Fitting a helical minibinder to a polyketide cyclase

This site on a bacterial polyketide cyclase poses a problem of mixed chemistry. Greasy leucine, proline, phenylalanine and methionine side chains lie close to a positively charged arginine and lysine, and a binder has to accommodate both kinds of surface.

The target sequence is: MIFQKGYNHLYKYITTEKLVWKKQVTIKTKATPEQVWKLWSDVDNWNSWDTQTEYSSLNGDFEVGTELIIKPAGGPKSKCKLIEVSPKKSFTVLGSLPLTKMYFIHELEKKGSETSITHSVEMKGPLTFMFSRIIGKNMEEELKEAMDNLSKMAENS

The starting binder, a 93-residue minibinder, is: NEEDEIMDKIIRRLNKEIFEKWEEIVNDEEAMEELLEEVAKAEEEFEEIEEELEKEYGEDEEDELEDILLIIAQDLVLKALDKVMERRKKRKQ

The predicted pose of the binder on its target:
Amino acid sequence: MIFQKGYNHLYKYITTEKLVWKKQVTIKTKATPEQVWKLWSDVDNWNSWDTQTEYSSLNGDFEVGTELIIKPAGGPKSKCKLIEVSPKKSFTVLGSLPLTKMYFIHELEKKGSETSITHSVEMKGPLTFMFSRIIGKNMEEELKEAMDNLSKMAENS
Amino acid sequence: NEEDEIMDKIIRRLNKEIFEKWEEIVNDEEAMEELLEEVAKAEEEFEEIEEELEKEYGEDEEDELEDILLIIAQDLVLKALDKVMERRKKRKQ
Repeated sequence: MIFQKGYNHLYKYITTEKLVWKKQVTIKTKATPEQVWKLWSDVDNWNSWDTQTEYSSLNGDFEVGTELIIKPAGGPKSKCKLIEVSPKKSFTVLGSLPLTKMYFIHELEKKGSETSITHSVEMKGPLTFMFSRIIGKNMEEELKEAMDNLSKMAENS
Repeated sequence: NEEDEIMDKIIRRLNKEIFEKWEEIVNDEEAMEELLEEVAKAEEEFEEIEEELEKEYGEDEEDELEDILLIIAQDLVLKALDKVMERRKKRKQ
């Protein structure tokens, strides 16, 4: 059947999510989880430490279900949602692209006198083969830069 | 360098075009069903092109290859969008 190959290929993407594309960066900071959390939860000022964010705004309290707007440098404005919030421990933002979901995962772990900060990005959907290359091109470098700025700002707060 | 800056500009321009075309059809269920089919074909074609080009590029050309593959992926997606949008236009005539 001429269409069976195309239909089977499409079924693969619709019914089973492909291998998750994922990148993550971890750093250590002398800041406390409370100091980092203060900056993370202050969404409107994310551009003070993340040069890849032109502007961002939170439409409500910093809790699960609250929507936020993120305008990345060089990209279109996007409406996102907080889908996981564990104060001073972690939070996750869900963003949407054409036929693609993006998960921005943020985690803190106290390790003695230091705190580990981990930012992870996961991507799922039929256009992951394209968006992973666009967004992932400089992802680790951009994450590291933003996280270093975040750490410095948190340590001085 | 200048070559990386030029490639970045092209990539951003193509990305903007993809989003603009997406916004035009995202609420049209028939167009979206057609787009899913065309995107599946685009990914299959991309995988074939990627495999062929990896044979032509050496380790010292890896960054160039990645930029080229990114632009090829964008072009294939734009072609999928264009095909769906042309069908949609003809249905409305």

All structures and binding changes here are computed, not measured.

In the starting model, the binder's first helix and the beginning of its second meet the target's Leu97, Pro98 and Leu99. The second and third helices cover target residues Pro126 to Ile134, while binder carboxylates reach the target's Arg133 and Lys137. A script picks the mutations, and each round is built on and compared with the current lead, the best design so far.

Round one tests lysine in place of Asp67, and the verdict is a large predicted loss. The aspartate, on the binder's third helix, forms a salt bridge with the target's Lys137, whereas the variant cannot be placed reliably on the target. Turning an attraction into a repulsion between two lysines is the likely cause.

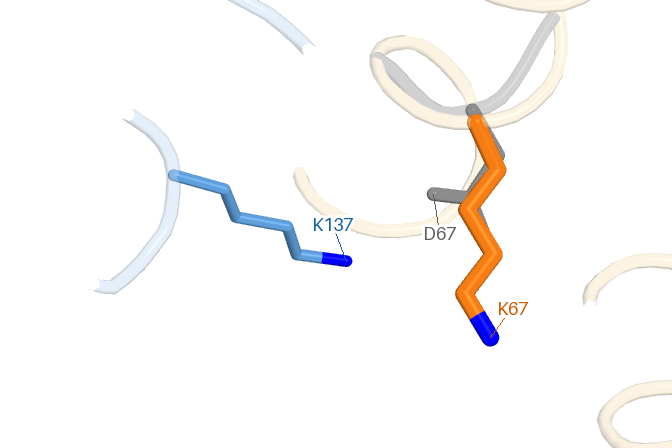
Lysine in place of Asp67 near the target's Lys137, with the old side chain gray, the new one orange and target residues blue. In every panel, a dashed line is a polar contact in that particular model; the text goes by what most predictions agree on, which may be fewer bonds.

Round two puts aspartate in place of Leu70, and the predicted outcome for binding is an improvement. The leucine, also on the third helix, lies against the target's Arg133 and Ile134. Aspartate keeps those contacts and adds salt bridges to Arg133 and Lys137, so a carboxylate seems to make better use of a spot within reach of both charges. Elsewhere, the binder's Asp8 gives up its bridge to Lys137 and its Ile11 picks up the target's Ile134. This variant becomes the current lead.

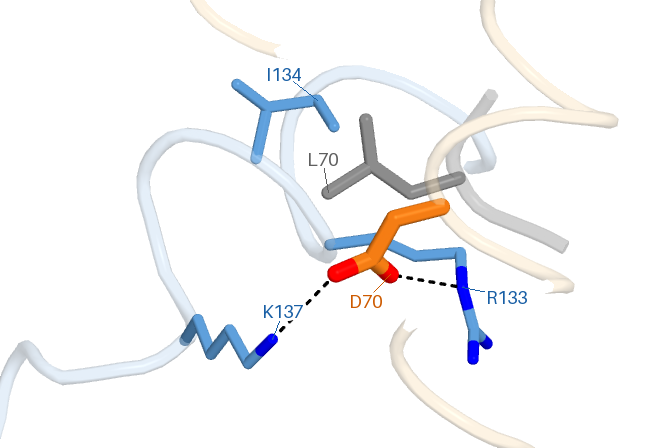
Aspartate in place of Leu70, with the target's Arg133, Ile134 and Lys137.

In round three, glutamine in place of Ala40 is expected to lower affinity. The alanine, on the second helix, has no consistent contact with the target, and glutamine only grazes the target's Tyr13. The longer polar side chain gains little, though the contacts do not show why it costs anything.

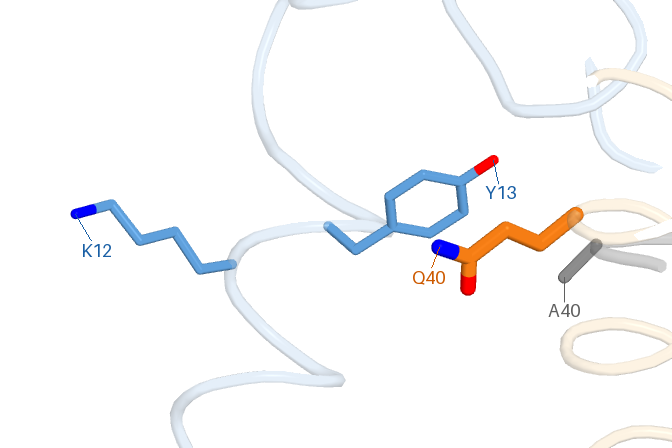
Glutamine in place of Ala40, with the target's Lys12 and Tyr13.

If the binder takes on isoleucine in place of Leu35 and leucine in place of Phe46, as in round four, its engagement will likely be badly impaired. Both sit on the second helix, Leu35 against the target's Leu99 and Phe46 against its Phe129 and Arg133. The variant has no dependable binding mode. Both replacements are still hydrophobic, which suggests that shape matters, but either could be responsible.

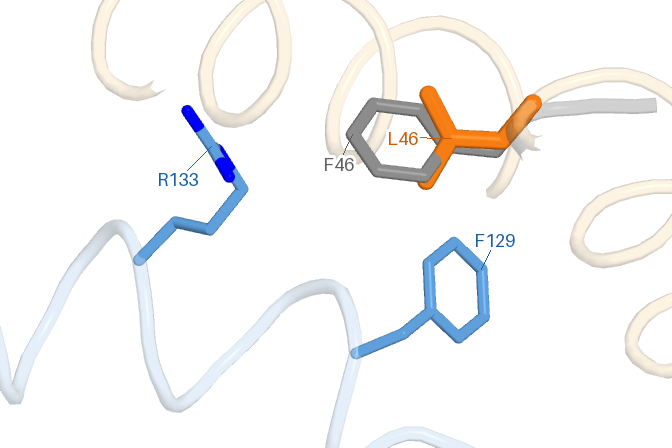
Leucine in place of Phe46, overlaid on the earlier design's pose, with the target's Phe129 and Arg133.

Round five's variant, with valine in place of Trp22, is modelled as a much weaker binder. The tryptophan, on the first helix, covers the target's Pro98 and Leu99, and with valine no convincing complex emerges. A small branched side chain probably cannot span that loop as the broad indole does.

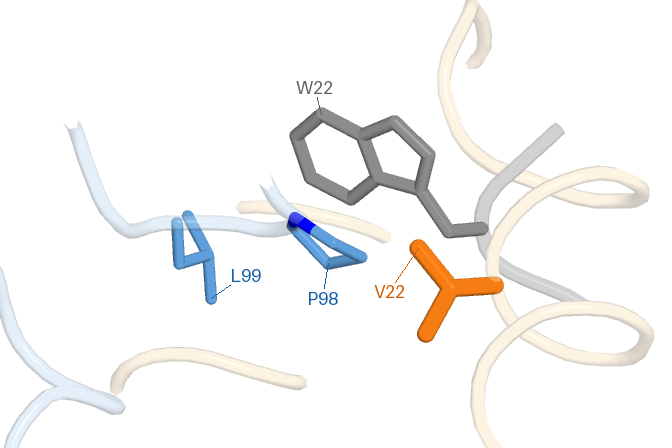
Valine in place of Trp22, with the target's Pro98 and Leu99.

With tyrosine in place of Trp22, round six shows far poorer predicted binding. The variant's position on the target is again uncertain, so an aromatic ring alone does not preserve the contact with Pro98 and Leu99. Taken with valine, this suggests that the position needs tryptophan's size and shape.

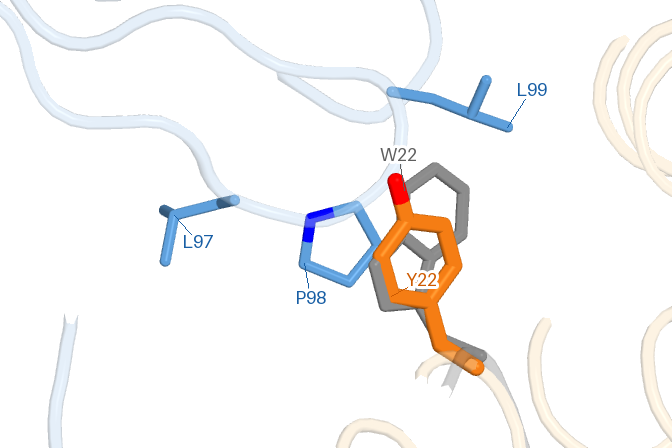
Tyrosine in place of Trp22, with the target's Leu97, Pro98 and Leu99.

Round seven pairs leucine in place of Glu37 with phenylalanine in place of Leu69, for a large predicted loss. On the second helix, Glu37 rests against the target's His9, while its replacement only brushes the target's Leu10. On the third, phenylalanine keeps Leu69's contact with Arg133. The binder also shifts on the target, perhaps to accommodate the changes, and neither mutation can be singled out.

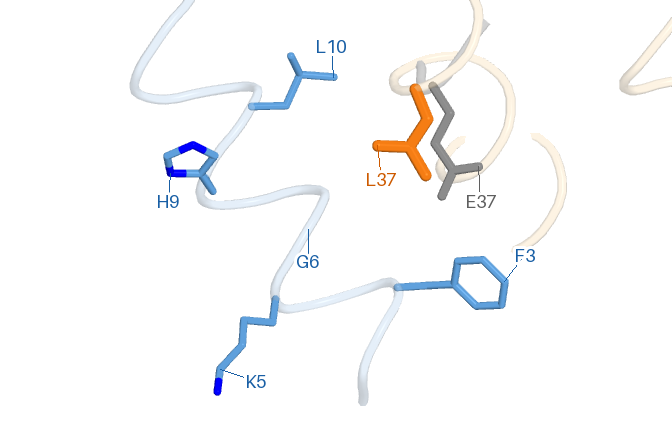
Leucine in place of Glu37, with the target's Phe3, Lys5, Gly6, His9 and Leu10.

Round eight introduces glutamate in place of Ala42 and serine in place of Val77, and predicted binding declines steeply. Ala42, on the second helix, just reaches the target's Phe129, while Val77, on the third, nestles among Leu127, Phe129 and Met130. The variant finds no reliable fit. Both mutations bring polar groups to a greasy patch, so either could do the damage.

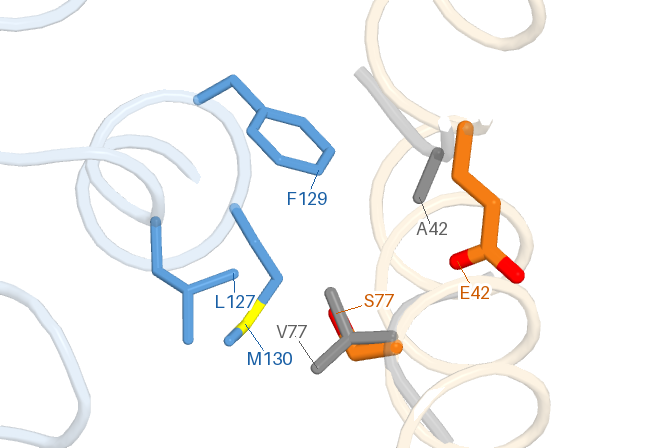
Serine in place of Val77 and glutamate in place of Ala42, overlaid on the earlier design's pose, with the target's Leu127, Phe129 and Met130.

In round nine, tyrosine in place of Ala42 is expected to lower affinity greatly. Alanine's light touch on the target's Phe129 gives way to a complex that cannot be modelled with confidence. There may simply be little room here, which would also fit the result with glutamate.

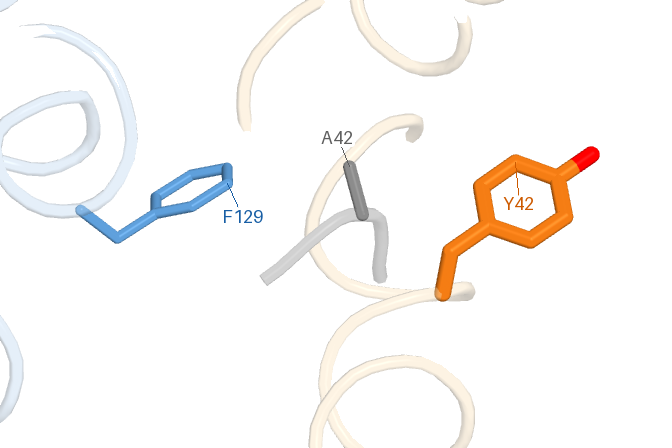
Tyrosine in place of Ala42, overlaid on the earlier design's pose, with the target's Phe129.

Given arginine in place of Met32 and phenylalanine in place of Glu43 in round ten, the binder will likely engage far less well. These second-helix residues lie against the target's Leu99 and Phe129 respectively, and the variant has no trustworthy placement. A charge beside Leu99 or a rigid ring crowding Phe129 could each explain it.

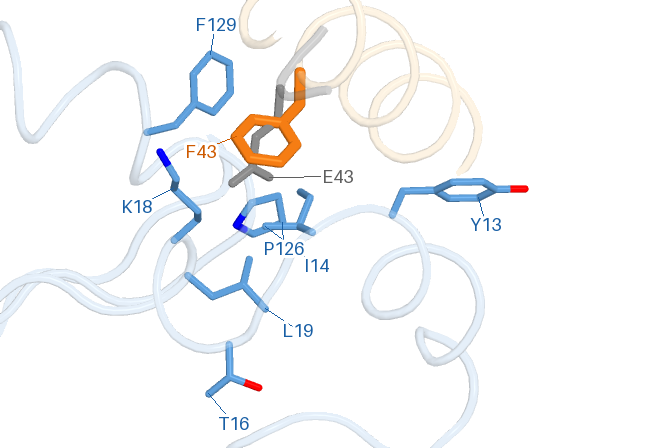
Phenylalanine in place of Glu43, with target residues including Tyr13, Pro126 and Phe129.

Round eleven's variant, with aspartate in place of Glu44 and phenylalanine in place of Ala73, appears in the model to be a much weaker binder. Glu44, on the second helix, forms a salt bridge with the target's Lys12, and Ala73, on the third, sits against Phe129 and Met130. No clear binding mode survives. A ring may not fit where a methyl group already meets the target, but the shorter acid could also fall short of Lys12.

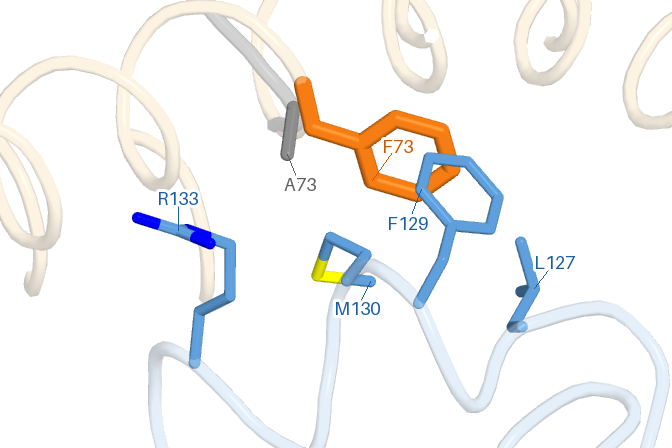
Phenylalanine in place of Ala73, overlaid on the earlier design's pose, with the target's Leu127, Phe129, Met130 and Arg133.

With serine in place of Glu33, round twelve shows far poorer predicted binding. This second-helix glutamate makes no persistent contact with the target in the current lead, yet the variant cannot be positioned reliably. The contacts do not explain the result.

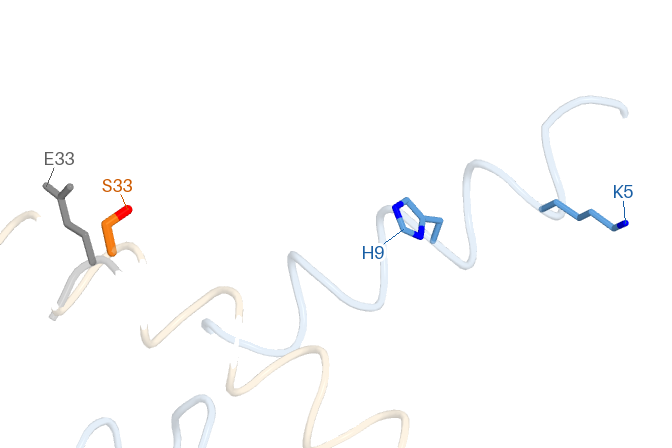
Serine in place of Glu33, with the target's Lys5 and His9.

Round thirteen tests histidine in place of Phe19 together with arginine in place of Val77, and the verdict is a large predicted loss. Phe19, on the first helix, contacts the target's Pro76, Leu97, Pro98 and Phe131, and Val77 meets Leu127, Phe129 and Met130. The variant gives no credible complex. Each mutation makes a hydrophobic cluster more polar, and as in round eight, Val77's own share remains unknown.

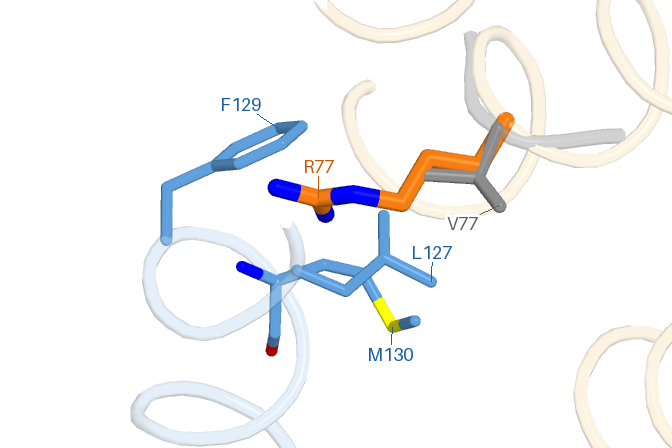
Arginine in place of Val77, overlaid on the earlier design's pose, with the target's Leu127, Phe129 and Met130.

Round fourteen puts glutamate in place of Leu36, and the predicted outcome is a decline in binding. The leucine, on the second helix, touches both Leu99 and Pro126 of the target. Glutamate keeps only Leu99, and the binder's Trp22 loses its own contact with that residue. A carboxylate apparently loosens the nonpolar packing around these loops.

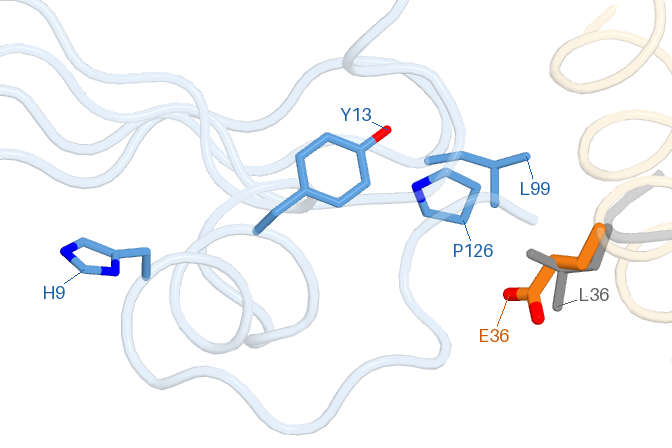
Glutamate in place of Leu36, with the target's His9, Tyr13, Leu99 and Pro126.

In round fifteen, tyrosine in place of Phe46 is expected to lower affinity sharply. The phenylalanine lies against the target's Phe129 and Arg133, and adding just a hydroxyl leaves the binder's placement uncertain. The hydroxyl may lack room or a hydrogen-bonding partner. With the leucine of round four, this hints at a close fit for phenylalanine.

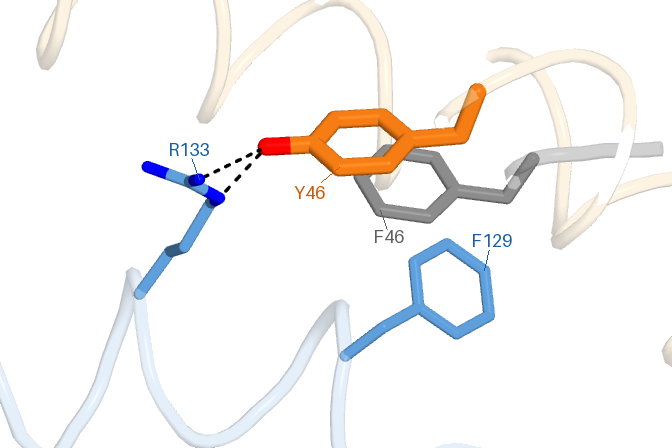
Tyrosine in place of Phe46, with the target's Phe129 and Arg133.

If the binder takes on leucine in place of Gln74 and alanine in place of Val84, as in round sixteen, its engagement will likely be enhanced. Both are on the third helix. Leucine keeps glutamine's contacts with the target's Met130 and Ile134, while position 84 has no regular target contact before or after. The binder's Glu43 also regains a contact with the target's Tyr13. Matching a nonpolar side chain to nonpolar partners is a plausible explanation, though the two mutations are never tested apart. Both join Asp70 in the current lead.

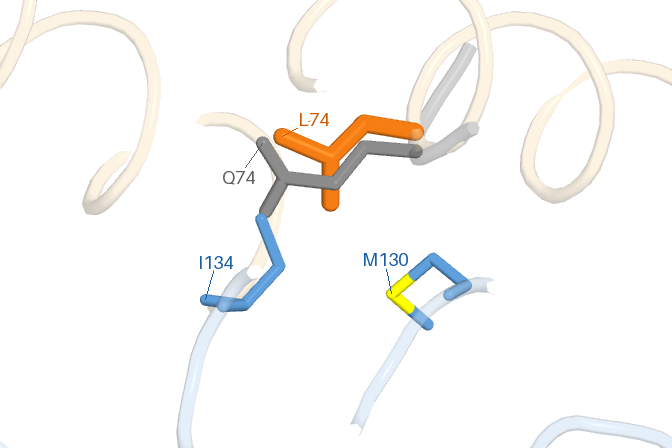
Leucine in place of Gln74, with the target's Met130 and Ile134.

Round seventeen's variant, with leucine in place of Asn15, is modelled as a stronger binder. The asparagine, on the first helix, skims the target's Phe131 and Ile134, and leucine adds an equally light touch on Met130. Meanwhile the binder's Ile18 loses Met130 and its Glu43 loses Tyr13, so the contacts alone do not account for the gain. Removing an amide from greasy surroundings may help, as may leucine's greater preference for helices. The mutation is kept.

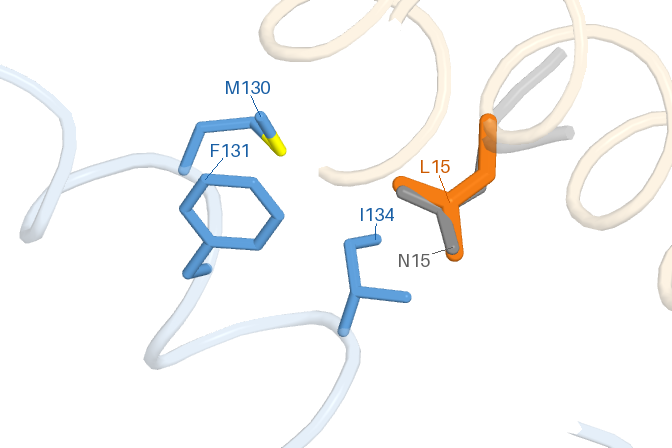
Leucine in place of Asn15, with the target's Met130, Phe131 and Ile134.

This design, carrying Leu15, Asp70, Leu74 and Ala84, is the best of the run. It is predicted to bind far better than the starting binder, and its interface is modelled with confidence.

Its sequence is: NEEDEIMDKIIRRLLKEIFEKWEEIVNDEEAMEELLEEVAKAEEEFEEIEEELEKEYGEDEEDELEDILDIIALDLVLKALDKAMERRKKRKQ

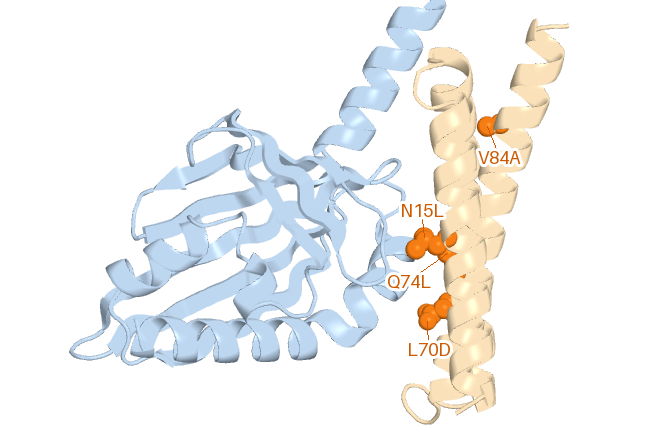
The whole final complex, with the target pale blue, the binder pale orange and side chains that differ from the start as orange spheres.

For this target, the predictions favor a closely fitted hydrophobic face with acids along one edge. Over the target's Leu97 to Leu99, they favor the binder's large Trp22 and nonpolar Leu36, accompanied by Phe19 and Leu35. Around the target's Phe129, they favor Phe46 and a small Ala42, with Ala73 and Val77 covering the neighboring surface. Near the target's Met130 and Ile134, they favor leucine at binder position 15 and probably at 74. Facing the target's Arg133 and Lys137, they favor aspartates at binder positions 67 and 70, with Glu50 and Glu66 also pairing with Arg133. The evidence for Phe19, Leu35, Ala73, Leu74 and Val77 is softer, since each changes only alongside another residue.

The predictions argue against a positive charge facing Lys137, polar groups within the greasy patches, and bulk where alanine already fits. Even swapping Trp22 or Phe46 for tyrosine is predicted to be costly, and Glu33 is a reminder that a residue with no evident contact is not necessarily free to change.